Target (putative phage head-tail adaptor): MNNVLFIDPGQLTSELALEAMQPLPDGMGGYAETWSEIAMVWGRIEPVSSTQKDFGARPQPEVTHRILMCFREDISTDKRLRKAGRIFALRSVHDPDESGRYLICLAREEGR

Starting minibinder (66 residues): SLHRIEIEIEFLPEDEVLVKAAGFDDNGEVLVSFNMPPKVPSEDALKRLIKHIVQMIELEIRELLQ

Predicted structure:
Amino acid sequence: MNNVLFIDPGQLTSELALEAMQPLPDGMGGYAETWSEIAMVWGRIEPVSSTQKDFGARPQPEVTHRILMCFREDISTDKRLRKAGRIFALRSVHDPDESGRYLICLAREEGR
Amino acid sequence: SLHRIEIEIEFLPEDEVLVKAAGFDDNGEVLVSFNMPPKVPSEDALKRLIKHIVQMIELEIRELLQ
């Protein structure tokens, strides 16, 4: 069954900060996690219904949102997306139809 | 093949923008078109939006040519 949704580029109307974690020495031999913006991307933020939480043979608990964006090579699960005060930790990233046009990111909104 | 791109940007109140974008072949037929109502709160966001619009047109045309 093909679950690839039609993606209308006009729906990518939310601008999100793509952030990468940069460990910062804390002065005591350890590191604080800091996040810096490496790009701004346009996307569509969609809440995930409970019937869509179970992706394949291994459920993806705590996925709260699906974020659609244009394809780019630097989106991976070590990155996060931010819109204003909302933080989305990326759990998976895939090209839904393997056409090299779009990415679907499954994400957990932190603080939810 | 892509022959012409048209991008129309209408500036609206409250930092809203209405984008109408289309790409055409050399017969004048529409290859891709979309409308997009983003918020654009700064000149930098406008520049990023224009880049994003061109990228979307190019990606959609690439899929059509495959």

The site included a largely nonpolar surface around target P9, G10, L12, M40, W42 and C70, together with target T13, E15 and the stretch from S99 to Y102. The binder met it with helix 1, strand 3 and the loop between them. All structures and effects were obtained by computation, and none was measured experimentally. Each design was compared with the best one so far, called the parent sequence. Residues belong to the binder unless assigned to the target.

M36Y+R48Q changed a strand methionine that lay against target G10 and T13, and a helix arginine that formed a salt bridge with target E15 and touched target M40. The pair lowered predicted affinity. No reliable pose emerged, and the effects of the two mutations could not be separated.

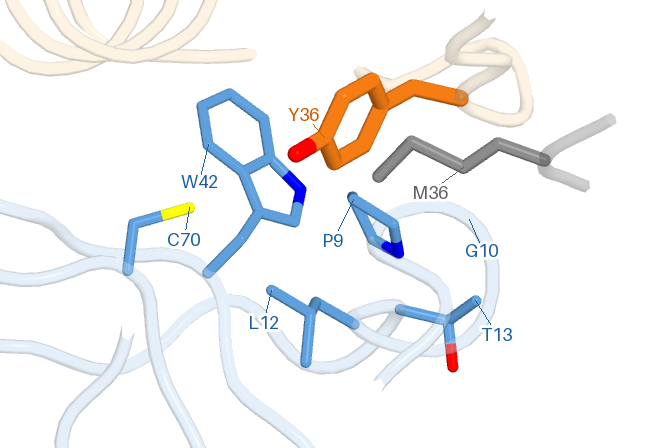
M36Y near target G10, T13 and W42, with the old side chain gray, the new one orange and target residues blue. Throughout, dashed lines are the polar contacts of just the one model drawn; the description keeps to bonds found in a majority of the models.

I61V+E63Y altered helix 1, where I61 had no steady target contact and E63 rested against target R101. The variant was predicted to bind more strongly and became the parent sequence. Y63 touched target S99 as well as R101, although L59 left target C70. The ring may have covered this target loop better than glutamate, but neither mutation was made alone.

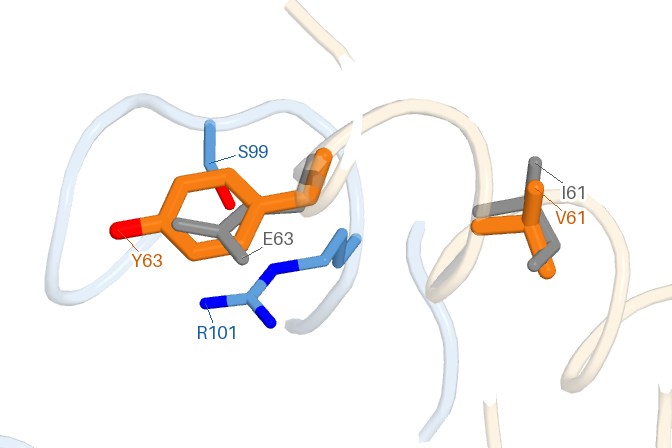
I61V+E63Y with target S99 and R101.

L49M replaced a helix leucine that packed against target W42. Once it was introduced, the design became a weaker binder in the model. M49 still reached the tryptophan, but P38 no longer did, suggesting that leucine better suited the shared packing around this ring.

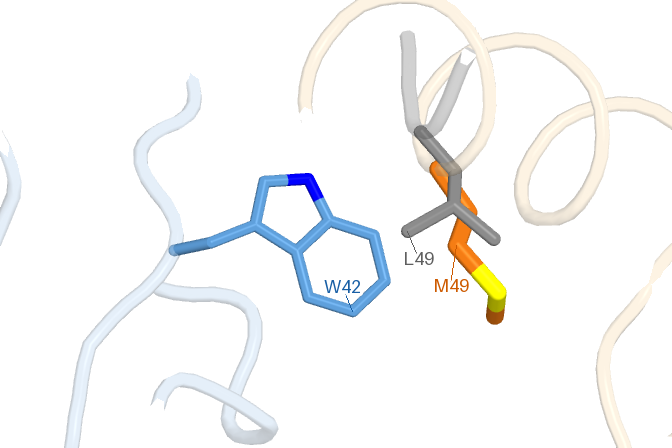
L49M beside target W42.

L49Y put an aromatic ring in place of the same leucine on target W42. The binder bearing it was predicted to engage the target less tightly than the parent sequence. Y49 kept that contact, while P38 lost target W42 and R48 lost its packing on target M40. Like methionine, the longer side chain probably disturbed its neighbors.

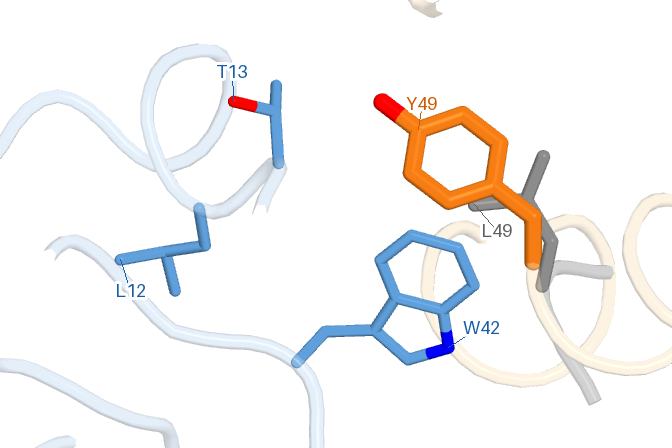
L49Y with target L12, T13 and W42.

R48V removed the arginine that paired with target E15 and lay on target M40. It sharply lowered predicted affinity, and the binder could not be placed with confidence. A short, branched valine probably could reach neither partner, and it is also less favorable in a helix.

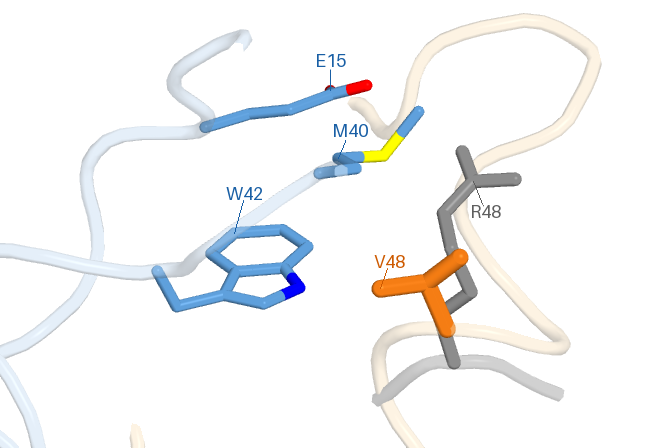
R48V with target E15, M40 and W42.

Y63I replaced the tyrosine covering target S99 and R101. This variant was expected to bind less strongly. I63 retained only target R101, which supported the idea that a broad ring helped by spanning more of the loop.

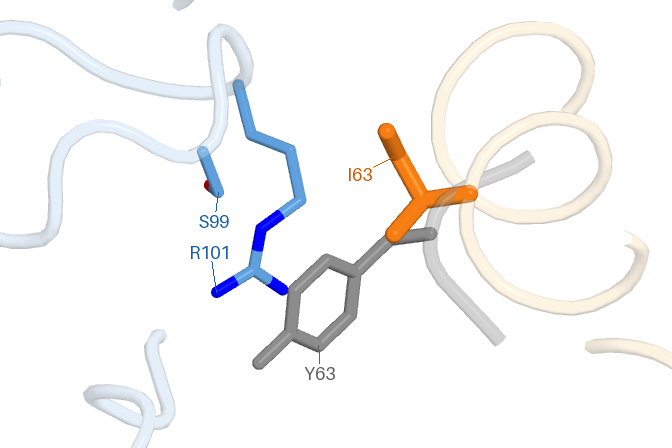
Y63I with target S99 and R101.

M36G+E60V removed the methionine on target G10 and T13, along with a helix glutamate that formed a salt bridge with target R101 and a hydrogen bond to target Y102. With both introduced, the design became a far weaker predicted binder. It had no dependable pose. Lost strand packing, lost polar bonds or both could have been responsible.

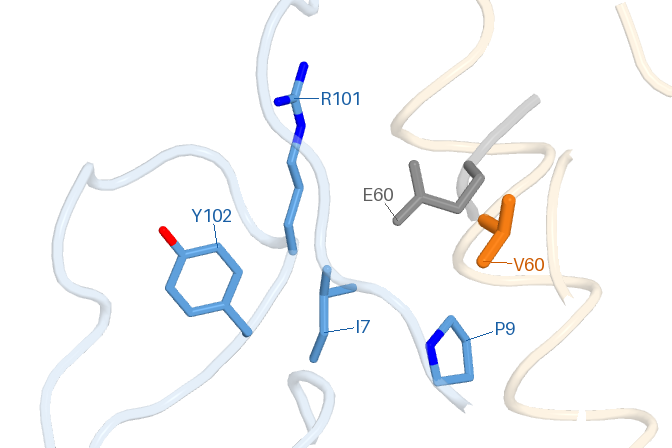
E60V with target P9, R101 and Y102.

E60F changed only the glutamate bonded to target R101 and Y102. The binder bearing it was computed to engage the target far less tightly than the parent sequence, and its placement was uncertain. Phenylalanine can form neither the salt bridge nor the hydrogen bond, and nonpolar bulk apparently did not compensate.

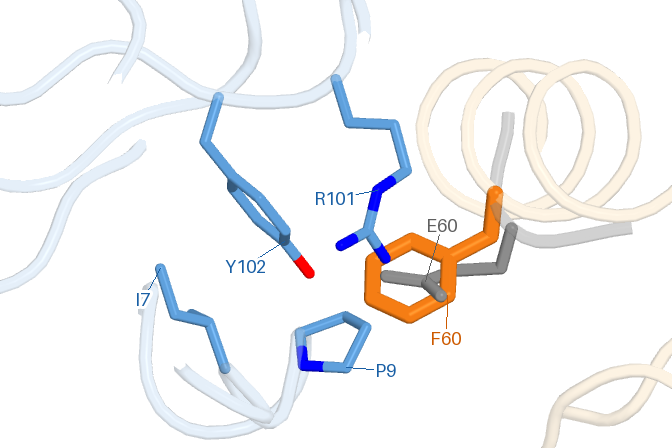
E60F with target P9, R101 and Y102.

M56V shortened a helix residue that touched target P9 and C70. It greatly raised predicted affinity and was carried into the parent sequence. V56 kept target P9 and lost target C70, so the contacts did not explain the gain. One possibility is that a compact, less flexible side chain let the helix seat better.

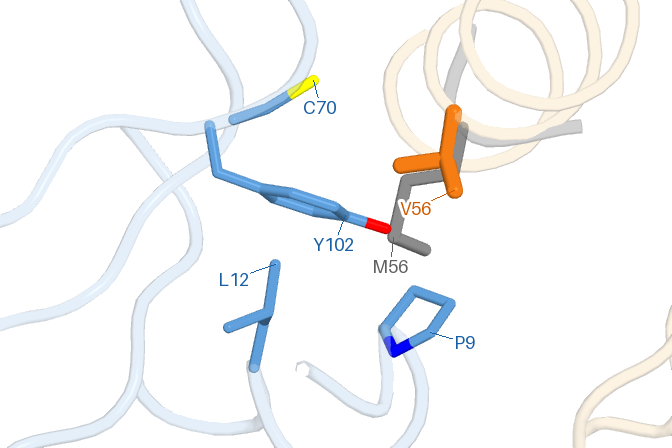
M56V with target P9, L12, C70 and Y102.

N35L+E60K changed a strand asparagine that grazed target G10 and reversed the charge facing target R101 and Y102. The variant was predicted to bind much less strongly and gave no reliable pose. Repulsion between K60 and target R101 was a plausible cause, though N35L may have contributed.

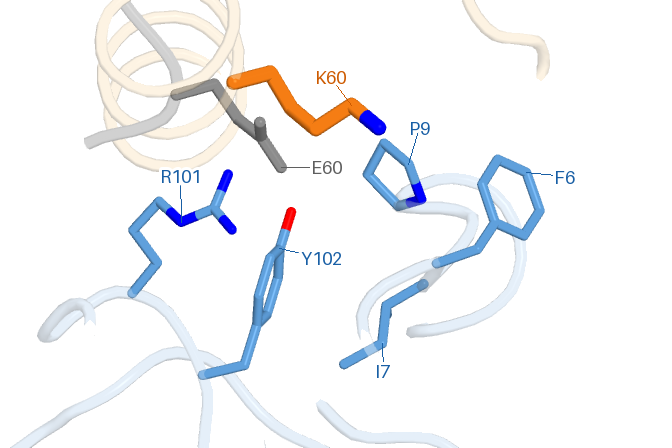
E60K with target P9, R101 and Y102.

P38E replaced a loop proline that, in this parent sequence, lay against target T13 and W42. Once it was introduced, the design became a much weaker binder in the model. E38 touched the same residues, but P37 lost target T13. Proline's rigidity may have held the loop in shape, and a carboxylate probably suited the tryptophan surface poorly.

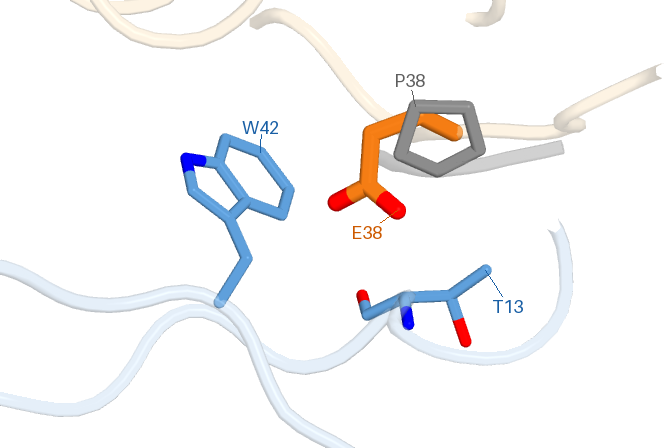
P38E with target T13 and W42.

N35Y+A45L enlarged two marginal residues: N35 brushed target G10, and A45 in the helix brushed target E15 and W42. The binder bearing both was predicted to engage the target far less tightly than the parent sequence. Y35 stayed marginal, while L45 packed onto target W42. Despite gains elsewhere, including H52 on target L12, P38 lost target T13 and W42, and R48 lost target M40. The leucine may have crowded out the loop, although it was not tested alone.

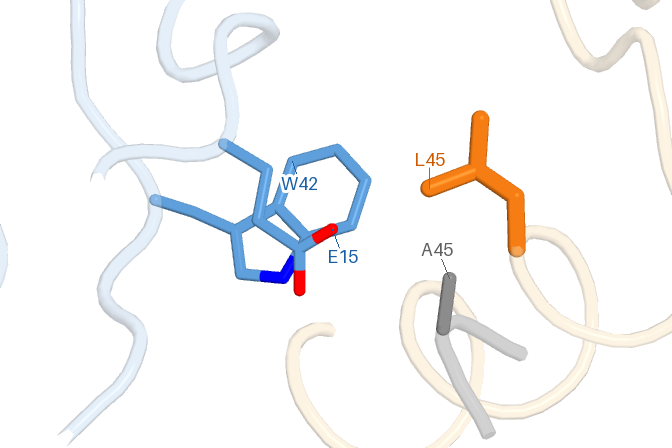
A45L with target E15 and W42.

F34I+P38A changed the strand phenylalanine on target P9 and the proline on target T13 and W42. Together they lowered computed affinity. I34 still touched target P9, whereas A38 kept only target W42. Reduced loop packing could account for this, but so could removal of the aromatic ring.

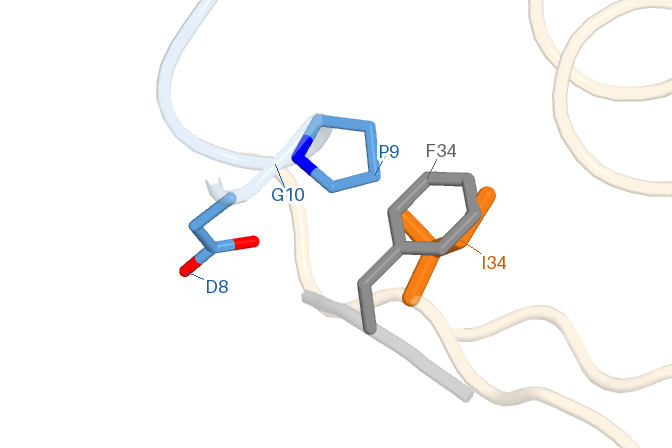
F34I with target D8, P9 and G10.

P37L+R48F replaced the loop proline on target T13 and the arginine on target E15 and M40. The variant was predicted to bind about as strongly, and the parent sequence was retained. F48 kept target M40 without the salt bridge, and L37 made no steady contact. M36 lost target T13 and W42, while H52 gained target L12 and V56 gained target C70. These shifts may have balanced, and the salt bridge appeared dispensable in this setting.

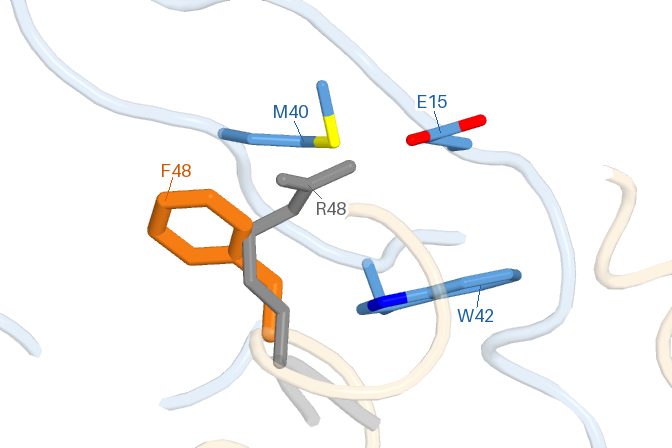
R48F with target E15, M40 and W42.

P38Y exchanged the proline on target T13 and W42 for a large aromatic residue. With it, the design became a far weaker predicted binder. Y38 kept both contacts and added a hydrogen bond to the backbone of target G10. However, F34, M36 and P37 lost target P9, W42 and T13, respectively. Replacing this proline again seemed to unsettle the surrounding packing.

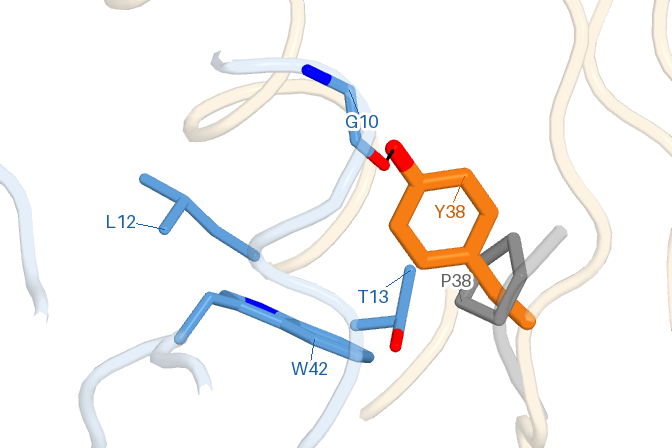
P38Y with target G10, T13 and W42.

L59I+E60I altered the leucine resting on target R101 and the glutamate bonded to target R101 and Y102. The binder bearing them was expected to engage the target much less tightly than the parent sequence. I59 preserved its contact, but I60 touched only target P9. Loss of the polar bonds was the likely cause, consistent with the other designs lacking E60.

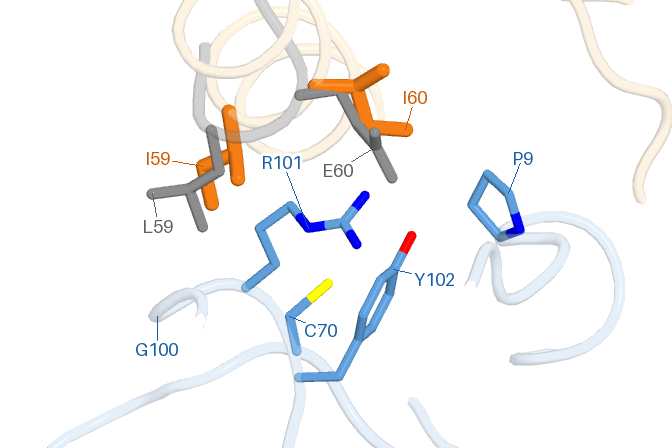
L59I+E60I with target P9, R101 and Y102.

M36V shortened the methionine that reached target G10, T13 and W42. It greatly lowered predicted affinity. V36 only skimmed target G10 and T13, and P38 came away from target T13 and W42. Methionine's length and flexibility probably filled this space and supported the adjoining loop.

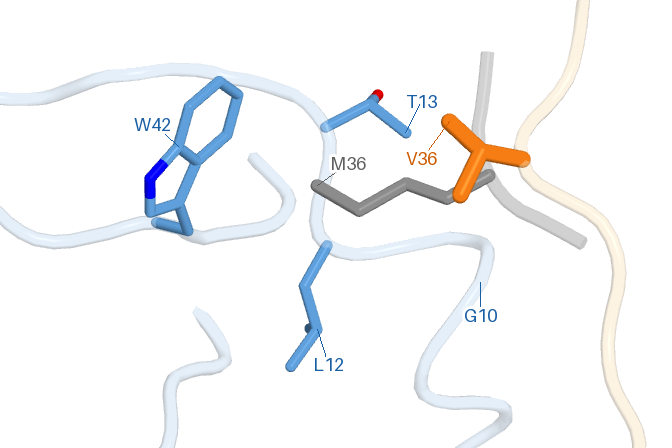
M36V with target G10, T13 and W42.

P37H+R48W changed the proline on target T13 and the arginine on target E15 and M40. The variant was predicted to bind more strongly and became the parent sequence. W48 lay across target A39 and M40, while H37 only grazed target T13. As with P37L+R48F, H52 gained target L12, V56 gained target C70, and M36 lost target T13 and W42. Broader packing by the indole may have outweighed the lost salt bridge and a new like-charge approach of D44 to target E37, though a contribution from P37H could not be excluded.

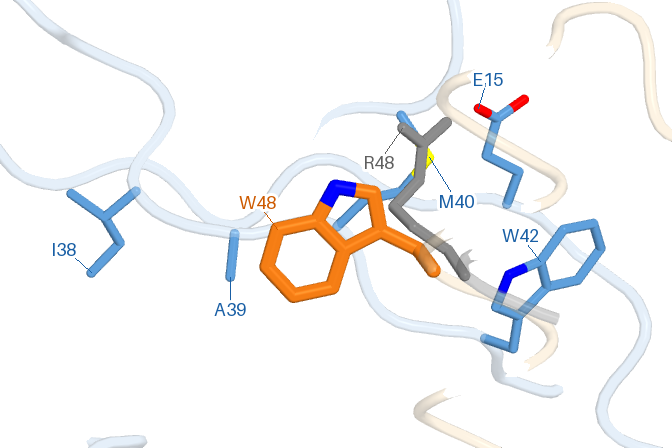
R48W with target E15, A39, M40 and W42.

A45L+R62Q changed two lightly engaged helix residues, A45 near target M40 and W42, and R62 near target G100. Once both were introduced, the design became a far weaker binder in the model. The pose shifted, and neither new residue held a steady contact. K47 met target E15 and W42, and V40 met target T13, but P38 lost target T13 and W42. Both designs containing A45L thus dislodged P38, suggesting that position 45 had little room.

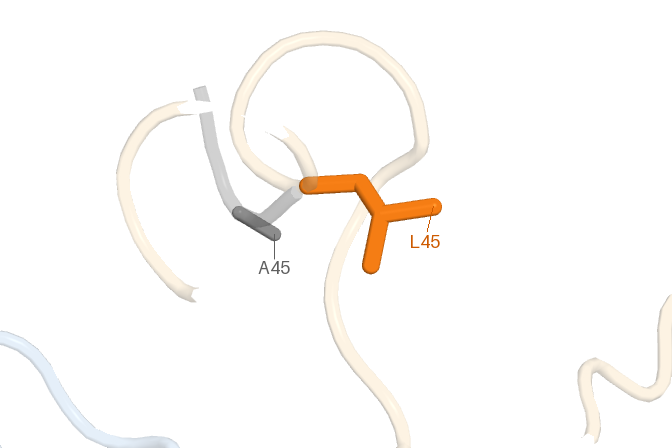
A45L with the old binder laid onto the new pose, and no target residue close enough to be drawn.

The best design overall carried P37H+R48W+M56V+I61V+E63Y and was predicted to bind far more strongly than the start, with a confidently modelled interface.

Final sequence: SLHRIEIEIEFLPEDEVLVKAAGFDDNGEVLVSFNMHPKVPSEDALKWLIKHIVQVIELEVRYLLQ

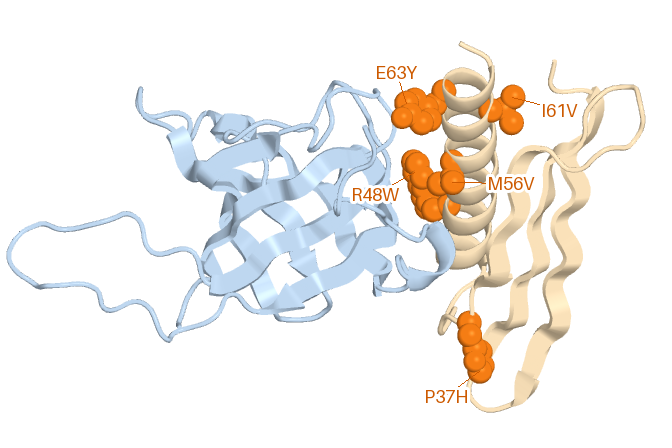
The whole final complex, with the target pale blue, the binder pale orange and side chains that differ from the start as orange spheres.

Against this target, the predictions favored a helix with glutamate at 60 to bond with target R101 and Y102, a compact valine at 56 against target P9, leucine at 49 on target W42, and tyrosine at 63 across target S99 and R101. Position 48 favored a side chain large enough to reach target M40, with tryptophan, accompanied by H37, faring best. On the strand and loop, they favored a long methionine at 36 near target G10 and proline at 38 on target T13 and W42. F34, V40, H52, Q55 and L59 added packing but were not varied individually.

The predictions disfavored nonpolar or positive residues at 60, valine at 36 or 48, longer side chains at 49, every tested replacement of P38, and probably bulk at 45. Added contacts did not improve predicted binding in any design that pulled P38 away from target W42.